# Tuning a minibinder against a Rhizobium chemoreceptor

The surface our binder covers is mostly helical, with a stretch of loop alongside, and mixes charged side chains with aliphatic and aromatic ones. It belongs to the chemotaxis methyl-accepting receptor HlyB-like 4HB MCP domain-containing protein of Rhizobium sp. CF122.

Target sequence: MQRAQDAINADLTKLQQRMKRYEGLISVPEEREAYGKFKEKLSSYMLLHDKLVALSLAGNKDEAADLLTSDMRMVYDEMDTQADKFRDVNVSGRCHVVRLIPDKAFADELTQLRR

Starting binder, 75 residues: MSVREFLDRFIVKLELMVEQAEHPGEGSPGPEEVVRRVAPDRSPRRQAEILRRFGSAADRAAADRILAEHPPEDD

The predicted pose of the binder on its target:
């Protein structure tokens, strides 16, 4: 009960620390857009999580189960979709995206110097 | 699916992305190592399920490797 909530809060803190570190590494606009949507849905999830806890403490187990399988499931799925999207931009974005950030800037400088 | 398992999915995903961004190419831990680091209390099959819920082919391949090494068992 209290111990389970403490574990969830610790996981949320770990998630937010990873998010903060990742935010400093985002360099592609499409990646930033998908991440922004993920972050928005995480905020929605946290509000729904508070509601779930309140329903459970009030003994409204059927209502908590309905919330978990309806609203919270939709937020889960959207977070998965956006997280897959920003990961796909990093992994499957043609090598041009990952390789272009340092190499593109360097190659552009070389091209201008030749003229 | 528990709240903690849900959060583990995103912690693993973000950890993988941070490691890949900081160590592009090589030297970064693979998906199996990251999920073990983030969710050490989960059984190997649960760790594979975390990886399998990602959209990346590399993550699903890592999950398949774990599942092959740890066949299903009754609880």
């Amino acid at each position: 009960m209290q111990r389970a909530q403490d574990a969830i809060n610790a996981d949320l803190t770990k998630l937010q620390q990873r998010m903060k570190r990742y935010e400093g590494l985002i360099s592609v606009p499409e990646e930033r857009e998908a991440y922004g949507k993920f972050k928005e849905k995480l905020s929605s999830y946290m509000l729904l999580h508070d509601k779930l806890v309140a329903l459970s403490l009030a003994g409204n187990k059927d209502e908590a189960a309905d919330l978990l399988t309806s609203d919270m499931r939709m937020v889960y799925d959207e977070m998965d979709t956006q997280a897959d999207k920003f990961r796909d931009v990093n992994v499957s974005g043609r090598c041009h995206v990952v390789r272009l950030i340092p190499d593109k800037a360097f190659a552009d400088e070389l091209t201008q110097l030749r003229r | 699916m528990s709240v903690r398992e849900f959060l583990d999915r995103f912690i693993v995903k973000l950890e993988l992305m941070v490691e890949q961004a900081e160590h592009p190419g090589e030297g970064s831990p693979g998906p199996e190592e990251v999920v073990r680091r983030v969710a050490p209390d989960r059984s190997p099959r649960r760790q594979a399920e975390i990886l399998r819920r990602f959209g990346s082919a590399a993550d699903r391949a890592a999950a398949d490797r774990i599942l092959a090494e740890h066949p299903p068992e009754d609880d």

All structures and binding changes here come from computer modelling, and none is measured. Every mutation is in the binder, and each trial is compared with the best design so far, called the reference. The first reference is the starting binder, which has no reliably modelled pose.

## Trial 1: F6I + I11D

Does F6I + I11D bind more tightly or more loosely than the reference?

Prediction: More tightly, so it becomes the reference.

Helix 1 of the binder now has a defined place. Its I6 rests against target Y45 and Y76, while its D11 forms salt bridges with target K14 and R18. An acid plausibly suits those basic neighbours better than isoleucine, though either mutation could be responsible.

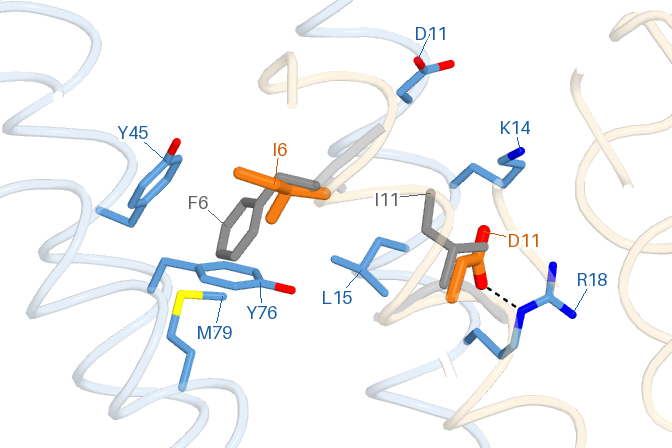
F6I and I11D near target K14, R18, Y45 and Y76, with old side chains gray, new ones orange and target residues blue. Only one of the repeated predictions is pictured each time, with dashes for its possible hydrogen bonds; the discussion ignores those that don't recur across predictions.

## Trial 2: R4A + F10I

Would you expect R4A + F10I to improve, impair or maintain binding?

Prediction: It likely impairs binding, and the reference stays.

In the reference, binder R4 pairs with target D11, and binder F10 lies among target L15, F38, Y76, M79, D80 and A83. The variant has no dependable pose. Alanine cannot make the salt bridge, and the shorter, branched isoleucine may fit that largely nonpolar pocket poorly.

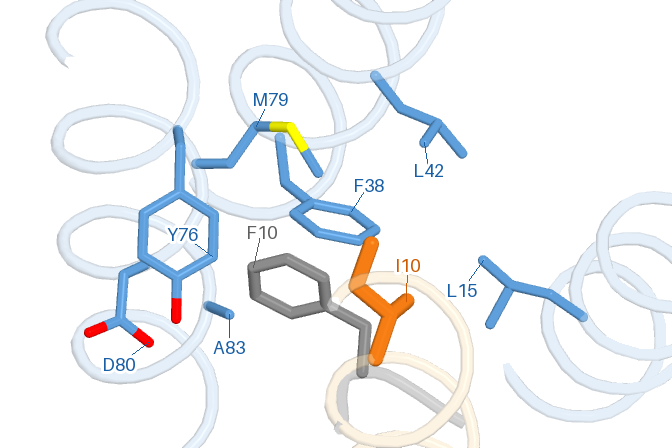
F10I laid onto the earlier pose, near target L15, F38, M79 and A83.

## Trial 3: V18K + E22L

Should V18K + E22L be considered a gain-of-binding variant?

Prediction: No, it loses a great deal of binding and is dropped.

Binder V18 sits against target R21, Y22 and L25, and binder E22 pairs with that same arginine. The variant cannot be placed reliably. Adding a positive charge beside an arginine while removing its acidic partner is a plausible cause.

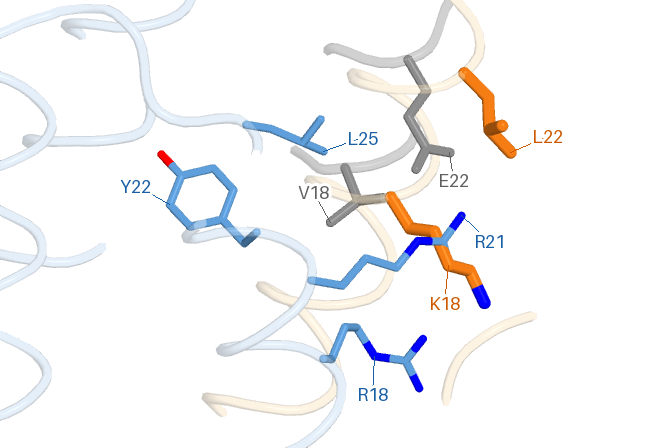
V18K and E22L laid onto the earlier pose, near target R21, Y22 and L25.

## Trial 4: F10M + V38F

Is F10M + V38F a better binder, a worse one or equivalent?

Prediction: A far worse binder, so we keep the reference.

Methionine replaces the ring in the pocket by target L15 and F38. On helix 2, binder V38 has a backbone hydrogen bond to target K14, which a bulky phenylalanine might disturb. With no convincing pose for the variant, we cannot assign the blame.

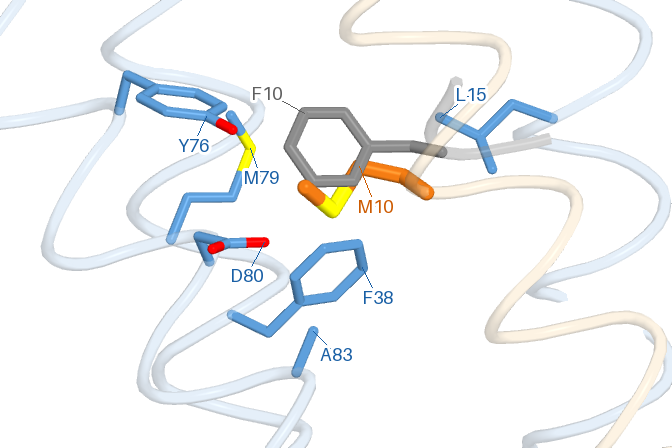
F10M near target L15, F38, Y76 and M79.

## Trial 5: R4N + D11Q + V18Q + A21W

How does R4N + D11Q + V18Q + A21W change affinity?

Prediction: It probably lowers it sharply, and the reference stands.

No clear pose emerges. Neutral amides at binder positions 4 and 11 cannot keep the salt bridges to target D11, K14 and R18. Position 18 also turns polar, and position 21 grows much larger beside target L25. Any of these could contribute.

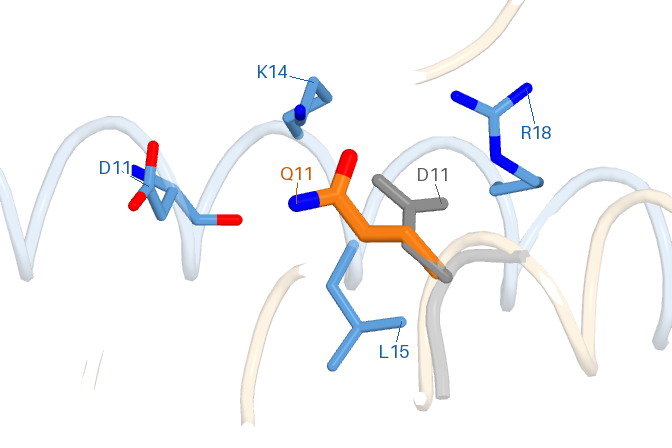
D11Q laid onto the earlier pose, near target K14, L15 and R18.

## Trial 6: F10M + K13Q + V18I + R52F

Is binding tighter or looser with F10M + K13Q + V18I + R52F?

Prediction: Tighter, and all four mutations carry forward.

The pose shifts. Binder M10 retains target L15, F38 and A83, so methionine can serve here despite trial 4. Binder Q13 gives up the lysine's salt bridges to target D80 and D84, hydrogen-bonds to the backbone of A83 and lies against F86 and R87. Meanwhile binder R53 pairs with target D80.

The larger binder I18 adds target R18 to the valine's contacts. Position 52 makes no lasting contact before or after.

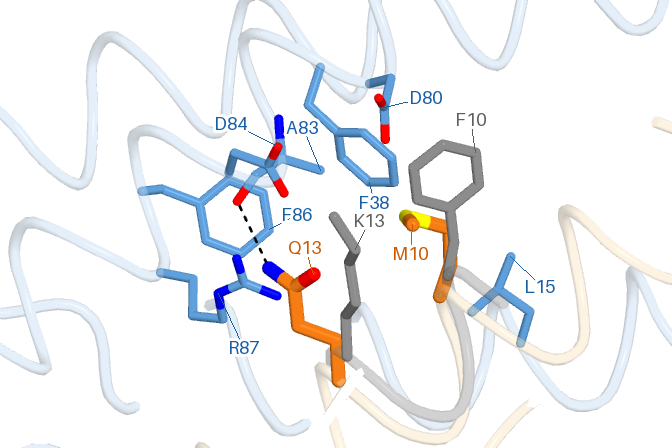
F10M and K13Q near target L15, F38, A83, F86 and R87.

## Trial 7: R4H + D8K

Does R4H + D8K improve, impair or maintain binding?

Prediction: It likely impairs binding and is set aside.

Binder K8 turns a like-charge pairing with target D11 into a salt bridge, but sits near the positive target K14. Binder H4 only hydrogen-bonds to target D11, where arginine had a salt bridge. As the pose shifts, target K14 loses its bonds to binder D11 and V38, and binder R42 loses target D11. One new ion pair may not repay those losses.

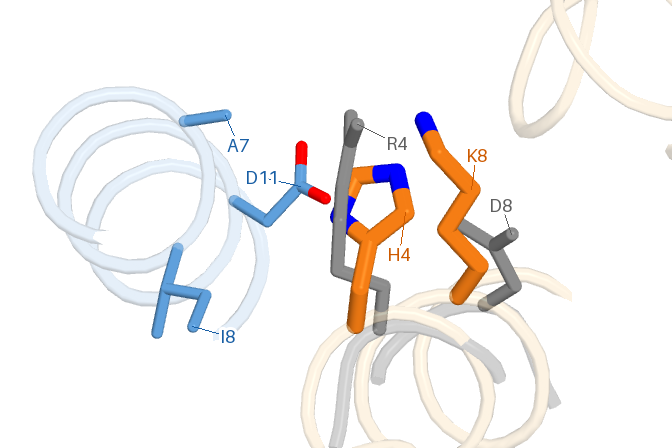
R4H and D8K near target A7, I8 and D11.

## Trial 8: R4E + A21Y + E22Q + S56Y

Does R4E + A21Y + E22Q + S56Y count as a gain of binding?

Prediction: No, binding is about the same, so the reference stays.

In a shifted pose, binder Y21 reaches beyond target L25 to Y22 and I26 and hydrogen-bonds to E31 and N90. However, binder E4 puts like charge beside target D11, and binder Q22 loses the salt bridge to target R21. Position 56 stays off the interface. Gains and losses may cancel.

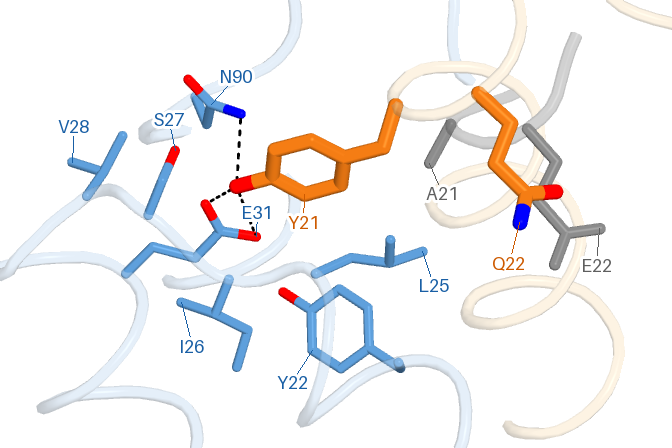
A21Y and E22Q near target Y22, L25, E31 and N90.

## Trial 9: D8T + L14R + E15K + G55A

How would you rate D8T + L14R + E15K + G55A: better, worse or equivalent?

Prediction: A much worse binder, which we discard.

Binder L14 nestles among target R18, M19, Y22 and F86, and binder E15 pairs with target R18 and R21. Two positive side chains here would probably repel those arginines, and the variant has no settled pose. Removing the acid at position 8, near target D11, does not rescue it. Binder G55, in a loop, had no regular contact.

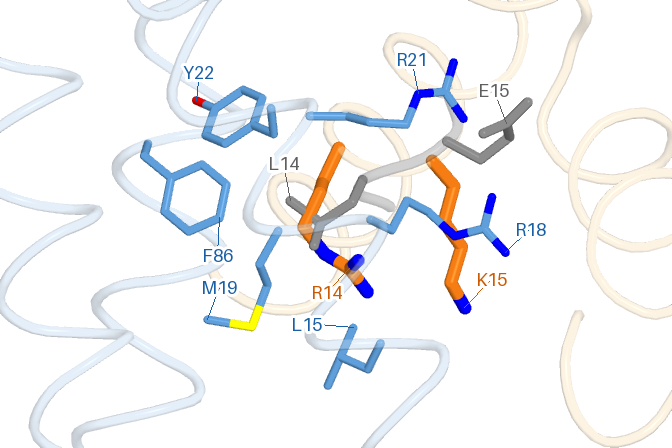
L14R and E15K laid onto the earlier pose, near target R18, R21, Y22 and F86.

## Trial 10: L7A + R53M

What does L7A + R53M do to affinity?

Prediction: It probably raises it, giving a new reference.

Binder A7 keeps target D11 but lets go of L12, which binder V3 picks up as the pose shifts. Binder S2 gains hydrogen bonds to target Y45 and E109. On helix 3, M53 loses the salt bridge to target D80 and only grazes H96, V98 and L100. The smaller residue at position 7 may let helix 1 seat differently, though it is not tested alone.

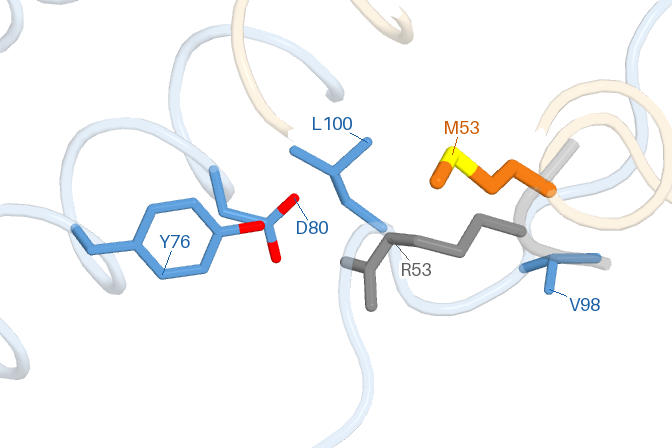
R53M near target D80, V98 and L100.

## Trial 11: E5D + R9D + P31V + M53R

Does E5D + R9D + P31V + M53R hold the target more tightly or more loosely?

Prediction: More tightly, and it takes over as the reference.

Binder E5 touched target I101 and A105, and binder R9 paired with target D84 close to the positive R87. Neither new aspartate makes a lasting contact, nor does position 31 before or after. The restored binder R53 pairs with target D80 and D84, though it too is near R87. Binder M1 gains target Y45, Y76 and F106, while S2 loses its hydrogen bonds.

Opposite swaps at position 53 have both accompanied predicted gains, so its effect probably depends on context.

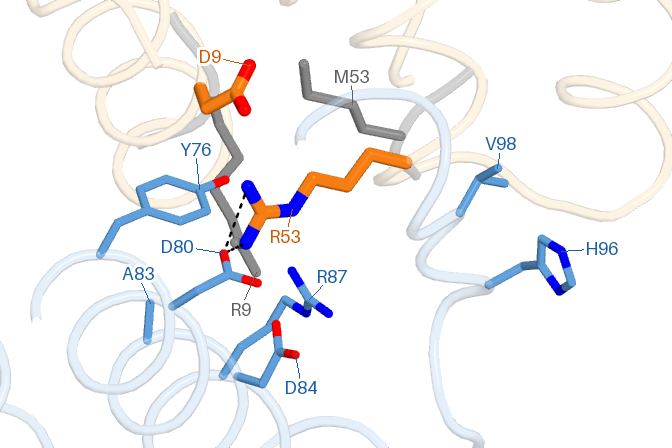
M53R and R9D near target D80, D84 and R87.

## Trial 12: M10H + E15M + A21L + R60K

Is M10H + E15M + A21L + R60K likely to improve, impair or maintain binding?

Prediction: It likely impairs binding severely and is not kept.

The variant has no trustworthy pose. Polar histidine may suit the pocket of target L15, F38 and A83 poorly, and methionine cannot replace binder E15's salt bridges to target R18 and R21. Position 21 grows beside target L25, while binder R60 had no stable contact to lose.

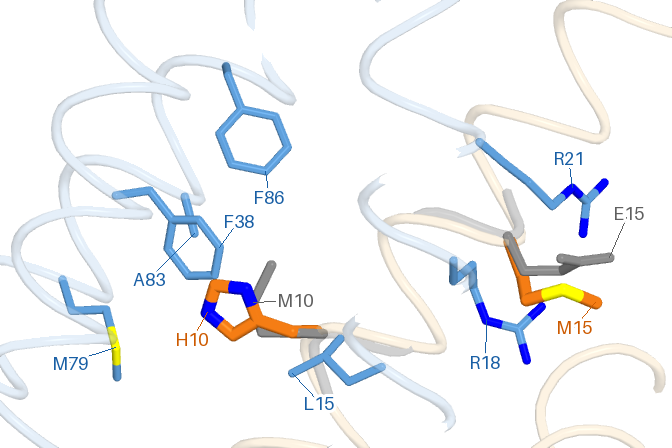
M10H and E15M laid onto the earlier pose, near target L15, R18, R21 and F38.

## Trial 13: D11E + Q13H + I18V + R46E

Would you call D11E + Q13H + I18V + R46E a gain-of-binding variant?

Prediction: No, it loses binding heavily, and the reference remains.

Binder E11 still pairs with target R18. Binder H13 keeps a hydrogen bond to target R87 but loses the one to A83's backbone, and binder V18 no longer reaches target R18. Position 46 stays out of contact. The pose shifts, and binder M10 trades target L15 and A83 for M79, suggesting that modest changes together can unseat the helix.

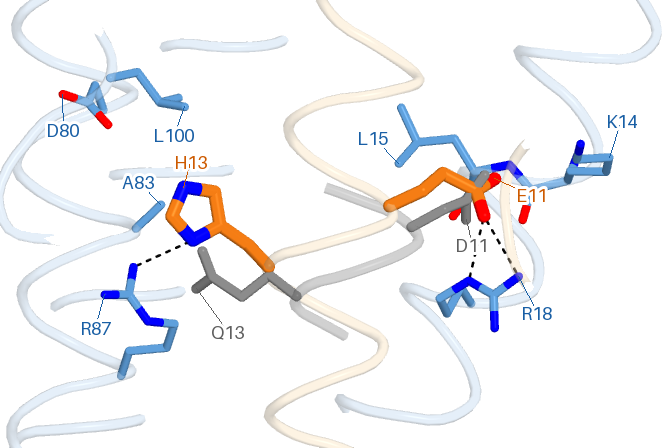
Q13H and D11E near target L15, R18, A83 and R87.

## Trial 14: F54M

Does F54M make a better, worse or equivalent binder?

Prediction: A better binder, and it becomes the reference.

Binder F54, on helix 3, leans on target R87. Methionine instead lies against target V97 and R99, and its backbone hydrogen-bonds to that of V98. This lone mutation earns the credit, perhaps because a flexible side chain lets the two backbones approach.

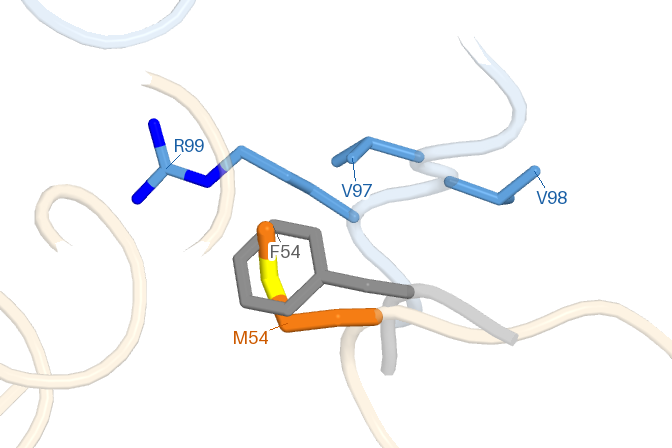
F54M near target V97, V98 and R99, with the old binder laid onto the new pose.

## Trial 15: S2K + Q13I + L16F + R53F

How does affinity respond to S2K + Q13I + L16F + R53F?

Prediction: It probably falls, so the reference is unchanged.

Binder K2 only brushes target E109, where S2 had a backbone hydrogen bond. Binder I13 touches target F86 and R87 but loses the bond to A83, and binder F16 meets target C95 as leucine did. Binder F53 contacts target I101, yet the backbone pairings of positions 53 and 54 with target L100 and V98 disappear. The added nonpolar contacts seem not to repay the lost hydrogen bonds.

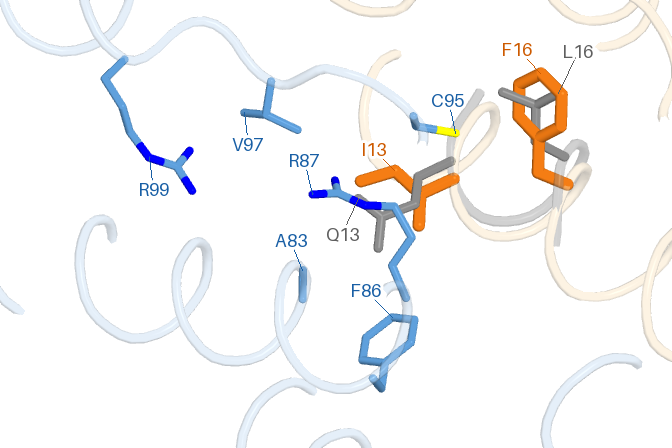
Q13I and L16F near target F86, R87 and C95.

## Trial 16: Q13L + L14I + E15M + E22Q

Does Q13L + L14I + E15M + E22Q tighten or loosen binding?

Prediction: It loosens binding greatly and is dropped.

The binder adopts a different pose. Its position 13 moves from target A83 and R87 to I8, D11 and L12, and position 14 leaves target Y22 and F86 for Y45, Y76 and I101. Position 15 loses both arginine partners and hardly touches the target, while position 22 moves from target L25 to E109. The original polar contacts may help keep the helix in register.

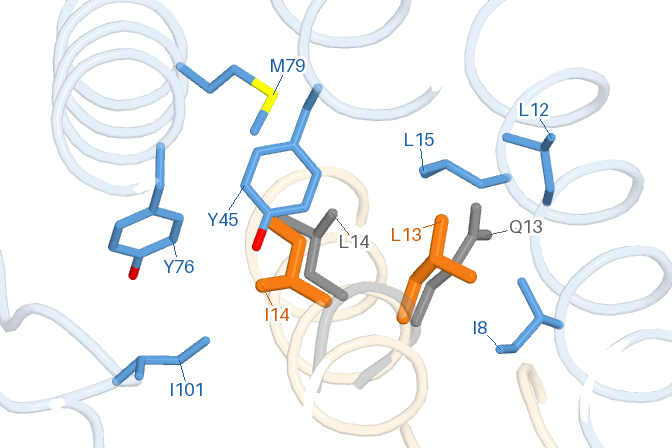
L14I and Q13L near target I8, L12, Y45 and Y76, with the old binder laid onto the new pose.

## What this target wants

The best design comes from trial 14, with a confidently modelled interface and far better predicted binding than the start.

Final binder: MSVRDIADDMDVQLELMIEQAEHPGEGSPGVEEVVRRVAPDRSPRRQAEILFRMGSAADRAAADRILAEHPPEDD

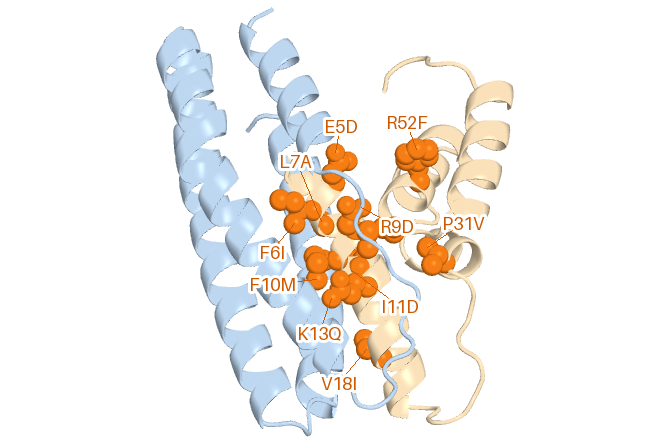
The final complex, with the target pale blue, the binder pale orange and side chains that differ from the start as orange spheres.

The predictions favor a nonpolar face along binder helix 1, although most positions were changed only in combination or left untested. M1, V3 and I6 cover the area around target L12, Y45 and Y76. M10 occupies the pocket at target L15, F38 and A83, while L14, M17 and I18 gather around target Y22. A small alanine suits position 7.

Around that face, they favor acids at binder positions 11 and 15 for target R18 and R21, and arginine at position 4 for target D11. Glutamine at 13 supplies a hydrogen bond to target A83. On helix 3, methionine at 54 is preferred to phenylalanine, with the backbone of positions 53 and 54 pairing with the target loop at V98 and L100.

They disfavor combinations that put positive charge at binder positions 14, 15 or 18, remove the acid at 11 or 15, place histidine or isoleucine at 10, or give up backbone hydrogen bonds for extra nonpolar bulk.